The target is a ferritin-like domain-containing protein from Bacillales, and the sequence used here may be just one domain of it. Its binding site spans a helical surface rich in arginines and a neighbouring loop.

Target sequence: MALVGELTAIRFYRRLMDMAPNAEHREQIEHAYKDEHKHYRMFAHLYFRLTGRRPDVQPMTVTFATYEEGLKKAFYDEVEAAELYRDTQLLTRSQTIRDIFYEAMTDEMEHAARFSFIYHQL

The starting design was an antibody Fv: VH: QVQLQQSGAELAKPGASVNLSCKASGYTFTEYNIHWVKQRPGQGLEWIGYIFPADGSTSYNQQFKDKATLTADKSSSTAYMQLSRLTYEDSSVYYCARRDANSIDFDYYFDVWGTGTTVTVSS VL: DVLMTQIPLSLPVSLGDQASISCRSSQNLTKGSVLKELEWYLQKPGQSPKLLIYKISDRFSGVPDRFSGSGSGTDFTLKISRVEAEDLGVYYCFQARHKPRTFGSGTKLEIK

The two are predicted to dock like this:
Amino acid sequence: MALVGELTAIRFYRRLMDMAPNAEHREQIEHAYKDEHKHYRMFAHLYFRLTGRRPDVQPMTVTFATYEEGLKKAFYDEVEAAELYRDTQLLTRSQTIRDIFYEAMTDEMEHAARFSFIYHQL
Amino acid sequence: QVQLQQSGAELAKPGASVNLSCKASGYTFTEYNIHWVKQRPGQGLEWIGYIFPADGSTSYNQQFKDKATLTADKSSSTAYMQLSRLTYEDSSVYYCARRDANSIDFDYYFDVWGTGTTVTVSS
Amino acid sequence: DVLMTQIPLSLPVSLGDQASISCRSSQNLTKGSVLKELEWYLQKPGQSPKLLIYKISDRFSGVPDRFSGSGSGTDFTLKISRVEAEDLGVYYCFQARHKPRTFGSGTKLEIK
């Protein structure tokens, strides 16, 4: 689930960057875009350590009619992801896994703040 | 084989409208943006805008927002550009080109171009 | 709008020569971004443009290694180490960093 979400977010945020009205919006979205690549690598590495196989997942296409709608959806997706990663962290005693999900959770909270900030400029 | 097939030449009078088509084949139409580019005779290239066929969302060069309207028909894998209120300055070759909307490897470029549609505005 | 200025506008060469084409943007294309949104296209007479270089320096599939791209910030260069007849045409740089996206003024590579 997390791997599909990260690949989906990579594609989604690339589109939002292309539609951004100014450099500030684009730069804020790009920060999240870079972090989603980081998260995918972290989770793919963990998946390989746990299963011995590379992940074979397909991202979903996110649809939205306008930049404003897309940005709002991105905000909600980040809040939901942060909750998912927090809950996942709380289910394990492995410090390695907890550290991975803590980093991802706090990044998703940061992204929600960035998206909320630029949304209110519209 | 990936192709963008553009409609044939258009001859129109000033003030009229024309509808240009760009039919995609050989790939999943909803996974790529379709961009449109104008080239006046003997001149350089101007970016007009694009459409994402999966949801119909568009982005326009501000200079063309009152001139061009982009649409897409998923069932026929065809993108359209309507040029309205034609003037002599709209006489050009118009290209469509695809640009990946779904790459995760930072590989964003125009890899396939249509052959162009010549629009001639003459009284 | 970001102005993309190419120098020279016309570049006469003999086959086998090295050619160098400059592209200068009116705004920075690389600061604060990982995407390197500068590309080079070749348009041969009567044809649609074809991709040569993306991400400033990456050659597109099938493009010979005599083509190389470089640069950062506002200054970018396309080099052809040994010009062949098939390389003749008009070269355009293209930026996708800023809206609207813009092409360079063009450089015609032609035989002396």

All structures and outcomes here were computed, so any change in binding is a prediction rather than a measurement. Numbering runs sequentially along each chain and follows no antibody scheme. Antibody residues are labelled heavy or light, and the rest belong to the target.

## Mutant 1: heavy Phe52→Arg

Heavy Phe52, in CDR-H2, lay against the target's helical Arg15 and loop residue Thr61. With arginine there, the mutant underperformed the starting design by a wide margin in silico. No reliable pose emerged, so the reason can only be inferred: a flat, neutral ring had given way to a positive charge right beside Arg15.

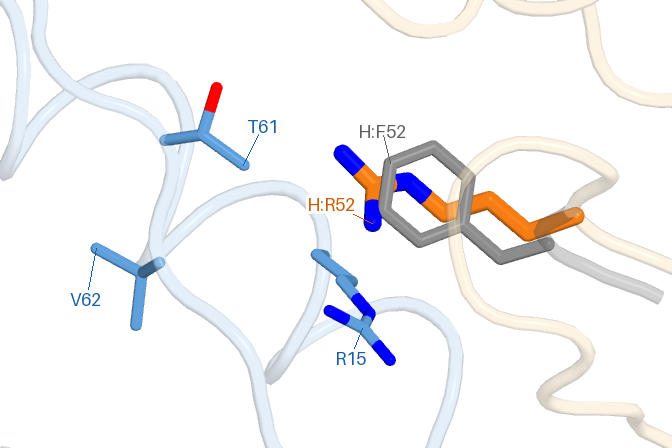
Heavy Phe52→Arg near target Arg15, Thr61 and Val62, with the old side chain gray, the new one orange and target residues blue. Only one of the repeated predictions is pictured each time, with dashes for its possible hydrogen bonds; the description keeps to bonds found in a majority of the models.

## Mutant 2: heavy Phe52→Thr

The same ring between Arg15 and Thr61 was next replaced by small, polar threonine. This mutant underperformed in silico, and the starting design remained the working design. Heavy Thr52 still touched Arg15 but no longer reached Thr61, which suggests it was too short to span helix and loop. Other contacts shifted as well, including loss of the hydrogen bond from heavy Tyr108 to Tyr33.

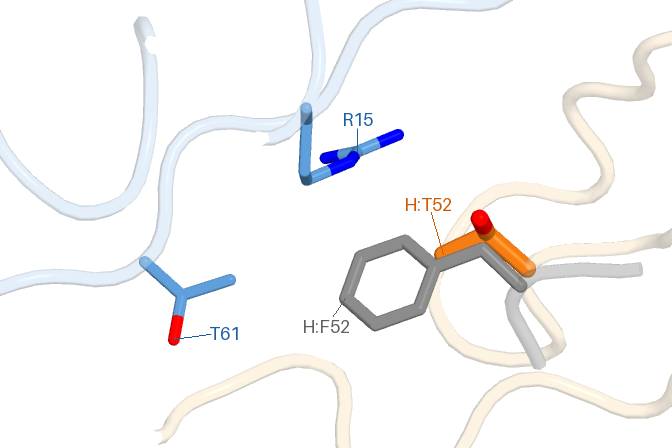
Heavy Phe52→Thr with target Arg15 and Thr61.

## Mutant 3: heavy Asn102→Glu and heavy Tyr108→Phe

Both positions are in CDR-H3. Heavy Asn102 packed against Arg11 and hydrogen-bonded to it, while heavy Tyr108 rested on Arg14 and hydrogen-bonded to Tyr33.

In silico the pair outperformed the starting design and became the working design. Heavy Glu102 formed a salt bridge with Arg11, packed against Arg11, Arg15 and Thr61, and hydrogen-bonded to Thr61. Heavy Phe108 stayed on Arg14 but, lacking a hydroxyl, gave up the bond to Tyr33. A longer, acidic side chain plausibly suited this basic patch, although the gain cannot be assigned to either replacement alone.

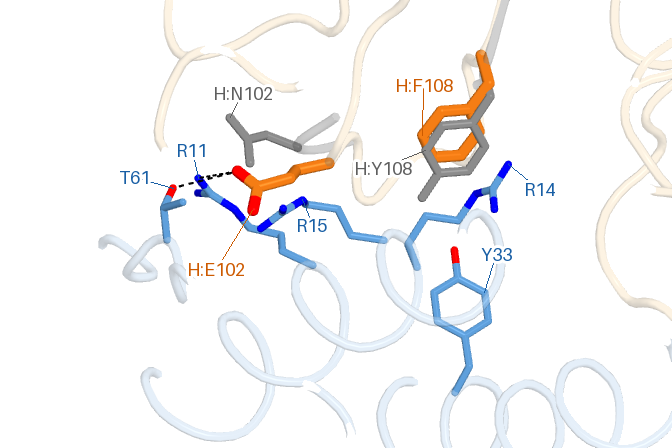
Heavy Asn102→Glu and heavy Tyr108→Phe with target Arg11, Arg14, Arg15, Tyr33 and Thr61.

## Mutant 4: light Val34→Thr and light Glu37→Phe

In CDR-L1, light Val34 packed on Lys34 of the target and hydrogen-bonded through its backbone to Glu30. Light Glu37 made salt bridges with Arg14 and Arg26, though it also sat close to the like charge of Asp18.

The mutant underperformed badly in silico and was dropped. It gave no trustworthy pose. Exchanging an arginine-pairing carboxylate for a bulky ring seems the likelier cause, but the threonine may have contributed.

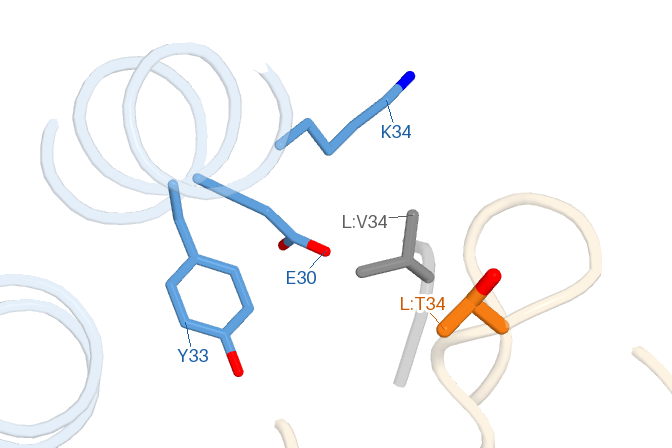
Light Val34→Thr, overlaid on the earlier design's pose, with target Glu30, Tyr33 and Lys34.

## Mutant 5: heavy Phe106→Asn and light Arg97→Leu

Heavy Phe106, in CDR-H3, packed against Tyr33 and His37. Light Arg97, in CDR-L3, made a backbone hydrogen bond to Arg26 while holding its own positive charge near that arginine.

Together the replacements outperformed the working design in silico, and both were carried forward. Heavy Asn106 hydrogen-bonded to Tyr33, and light Leu97 packed on Arg26. Light Leu35 also gained contact with Met17, while light Glu37 lost its salt bridge to Arg26. Relief of charge repulsion and a polar partner for Tyr33 are both reasonable explanations, and this mutant did not separate them.

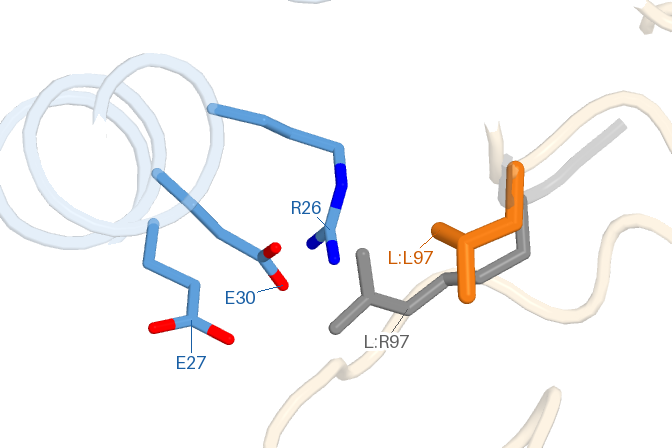
Light Arg97→Leu with target Arg26, Glu27 and Glu30.

## Mutant 6: heavy Asp55→Asn

Heavy Asp55, in CDR-H2, formed a salt bridge with Arg15, packed on Thr63 and Phe64, and hydrogen-bonded to the Phe64 backbone. Its neutral counterpart, asparagine, underperformed severely in silico and was not kept. The complex could not be modelled with confidence. Because the side chains are nearly the same size, the missing negative charge probably mattered most.

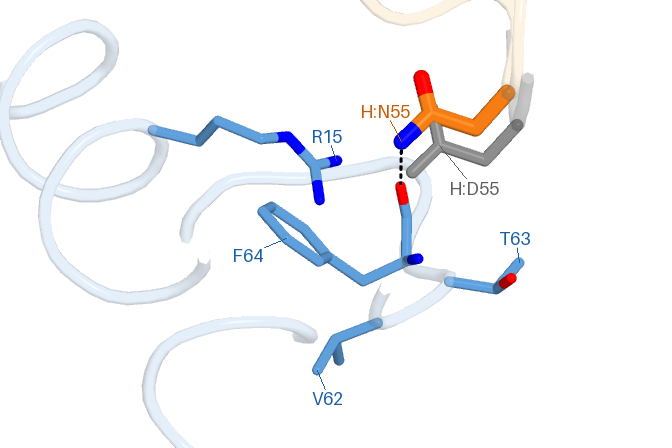
Heavy Asp55→Asn with target Arg15, Val62, Thr63 and Phe64.

## Mutant 7: heavy Ser57→Asp

Further along CDR-H2, heavy Ser57 hydrogen-bonded to Arg15 and touched Ala65. The aspartate mutant greatly underperformed the working design in silico, and no dependable pose was found. An acid near an arginine looks attractive, but heavy Asp55 already paired with Arg15. Another carboxylate may have repelled it or been too large for the space.

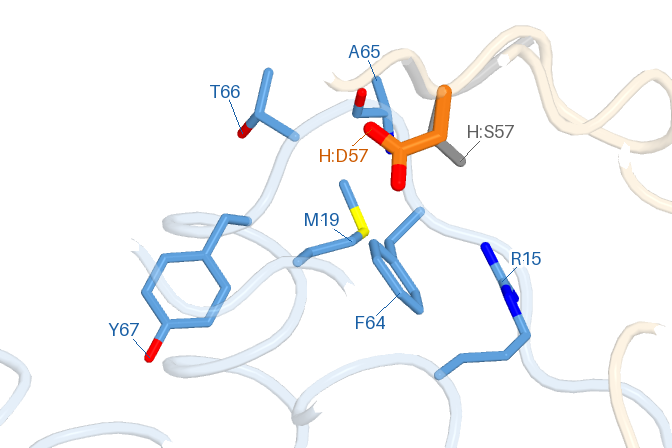
Heavy Ser57→Asp, overlaid on the earlier design's pose, with target Arg15, Met19, Phe64 and Ala65.

## Mutant 8: heavy Phe52→Trp

This replacement enlarged the ring that lay on Arg15 and Thr61. Tryptophan underperformed in silico, so phenylalanine stayed. Heavy Trp52 reached both target residues, but heavy Glu102 no longer packed on Thr61. The larger ring may have crowded its neighbour at a spot they shared.

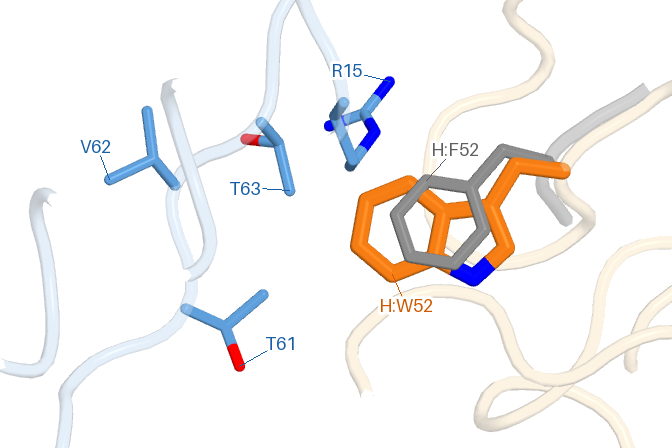
Heavy Phe52→Trp with target Arg15, Thr61, Val62 and Thr63.

## Mutant 9: heavy Glu102→Asn and heavy Asn106→Tyr

Heavy Glu102, which engaged Arg11, Arg15 and Thr61, reverted to asparagine. Heavy Asn106, the hydrogen-bond partner of Tyr33, became aromatic again.

The combination underperformed in silico, and neither replacement was retained. Heavy Asn102 kept packing and a hydrogen bond with Arg11, but lost the salt bridge and the reach to Arg15 and Thr61. Heavy Tyr106 packed on Tyr33 and His37 in place of the hydrogen bond, and heavy Ile104 lost contact with Arg11. This fits a preference for glutamate at heavy 102 and asparagine at heavy 106, without proving either separately.

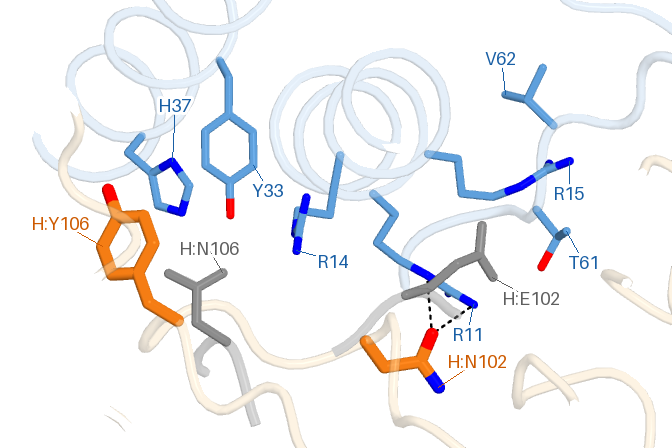
Heavy Glu102→Asn and heavy Asn106→Tyr with target Arg11, Arg15, Tyr33, His37 and Thr61.

## Mutant 10: heavy Ile104→Leu

In the working design, heavy Ile104 of CDR-H3 rested on Ile10 and Arg11. Its isomer leucine outperformed it in silico, making this mutant the new working design. Heavy Leu104 kept those contacts and also reached Leu7. Leucine branches farther from the backbone, which probably let it cover this hydrophobic stretch of helix more fully.

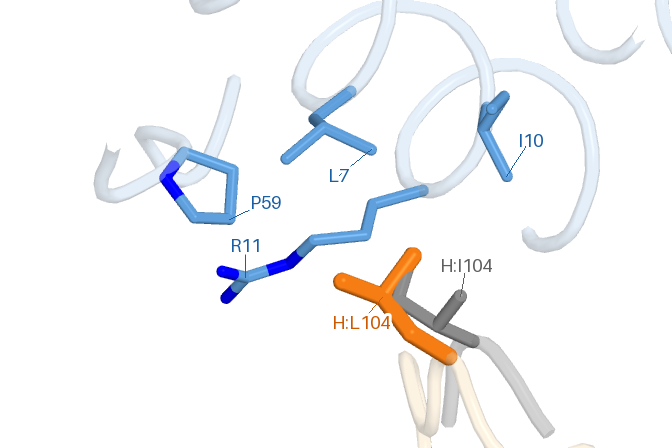
Heavy Ile104→Leu with target Leu7, Ile10, Arg11 and Pro59.

## Mutant 11: heavy Phe52→Lys

Here flexible lysine took the place of the ring against Arg15 and Thr61. The mutant underperformed steeply in silico and was set aside. As with arginine, there was no credible pose, and the likely trouble was again lost ring packing combined with a positive charge beside Arg15.

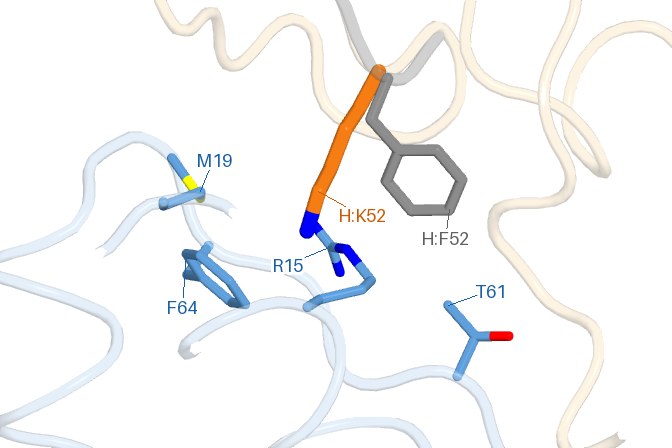
Heavy Phe52→Lys, overlaid on the earlier design's pose, with target Arg15, Met19, Thr61 and Phe64.

## Mutant 12: heavy Asp55→Tyr

The aspartate linking Arg15 to Thr63 and Phe64 was exchanged for a large aromatic residue. By a wide margin, tyrosine underperformed the working design in silico.

Heavy Tyr55 packed on Thr61 and Thr63 but made neither the salt bridge nor the bond to the Phe64 backbone. Heavy Phe52 lost Thr61, heavy Ser57 lost its hydrogen bond to Arg15, and heavy Glu102 lost its hydrogen bond to Thr61. New contacts elsewhere did not compensate. Taken with the asparagine result, this points to a need for a compact acid.

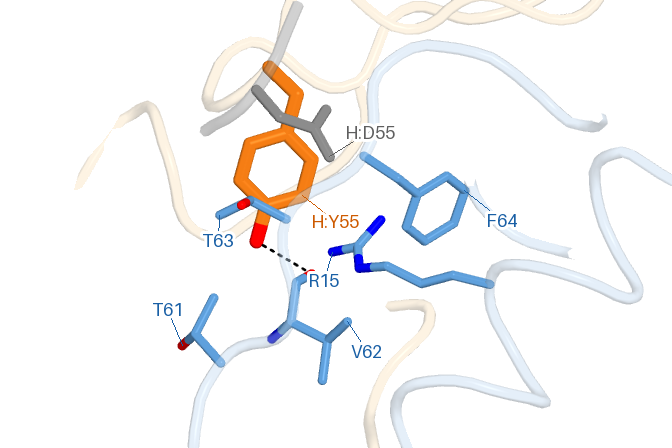
Heavy Asp55→Tyr with target Arg15, Thr61, Thr63 and Phe64.

## Mutant 13: heavy Phe52→Val

Valine offered a small hydrophobic side chain where phenylalanine had met Arg15 and Thr61. In silico it underperformed drastically, leaving the working design unchanged, and its pose was too uncertain to read. Hydrophobicity alone apparently could not substitute for the ring's reach. The contacts do not explain why similarly sized threonine had cost less, though it was tried in an earlier design.

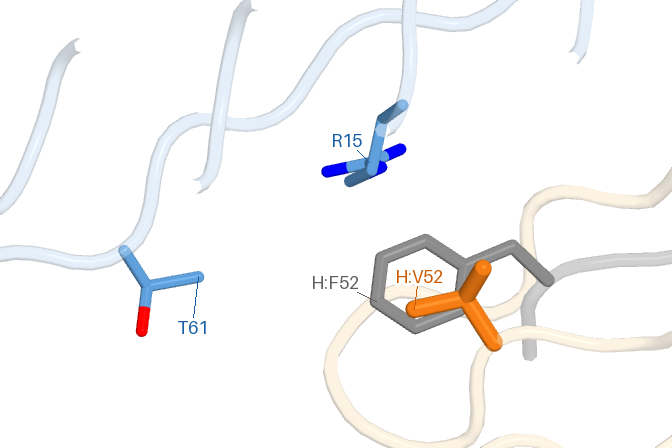
Heavy Phe52→Val with target Arg15 and Thr61.

## Mutant 14: heavy Ser57→Pro and heavy Phe108→Pro

Proline replaced both heavy Ser57, which hydrogen-bonded to Arg15, and heavy Phe108, which packed on Arg14. The mutant heavily underperformed in silico and was discarded.

Heavy Pro57 touched Met19 and Ala65 but lost the hydrogen bond, and heavy Pro108 only grazed Arg14. Heavy Phe52 also lost contact with Thr61, and heavy Asp55 stopped packing on Phe64. Either proline could have hurt by removing a useful side chain or distorting its loop.

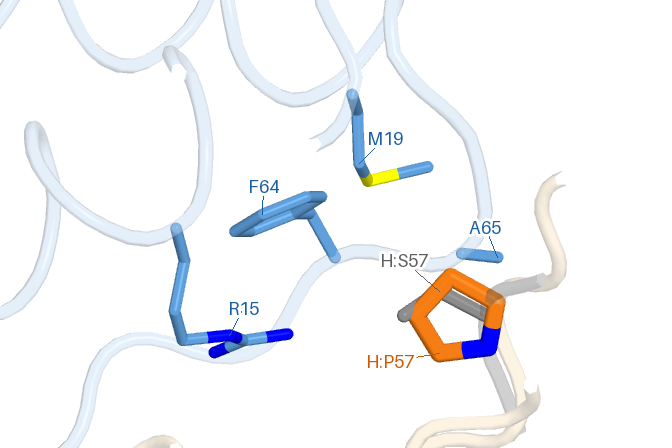
Heavy Ser57→Pro with target Arg15, Met19, Phe64 and Ala65.

## The resulting design and the target's preferences

The best design was mutant 10, which far outperformed the starting design in silico and had a confidently modelled interface. It carried heavy Asn102→Glu, Ile104→Leu, Phe106→Asn and Tyr108→Phe, plus light Arg97→Leu.

Final sequence: VH: QVQLQQSGAELAKPGASVNLSCKASGYTFTEYNIHWVKQRPGQGLEWIGYIFPADGSTSYNQQFKDKATLTADKSSSTAYMQLSRLTYEDSSVYYCARRDAESLDNDFYFDVWGTGTTVTVSS VL: DVLMTQIPLSLPVSLGDQASISCRSSQNLTKGSVLKELEWYLQKPGQSPKLLIYKISDRFSGVPDRFSGSGSGTDFTLKISRVEAEDLGVYYCFQALHKPRTFGSGTKLEIK

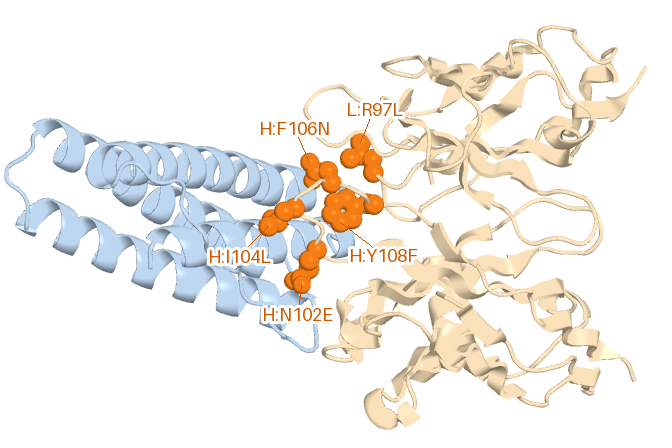
The whole final complex, with the target pale blue, the binder pale orange and side chains that differ from the start as orange spheres.

The predictions favored keeping CDR-H2 intact around Arg15 and the target loop: phenylalanine at heavy 52, aspartate at heavy 55 and small, hydrogen-bonding serine at heavy 57. In CDR-H3 they favored leucine at heavy 104 against Leu7, Ile10 and Arg11. Paired replacements also supported glutamate at heavy 102 for Arg11 and Thr61, asparagine at heavy 106 for Tyr33, and a ring at heavy 108 on Arg14.

On the light chain, likewise from paired replacements, they favored neutral leucine at light 97 beside Arg26, and retaining light Val34 and the light Glu37 salt bridge to Arg14. Light Ser33 and light Arg101 met the target's Glu30 and Asp18 but were never varied.

Overall, the models favored meeting this target's arginines with well-placed acids and nonpolar packing. They argued against positive charges near those arginines, a smaller or larger residue at heavy 52, loss of the acid at heavy 55, an extra acid at heavy 57, and prolines together at heavy 57 and 108.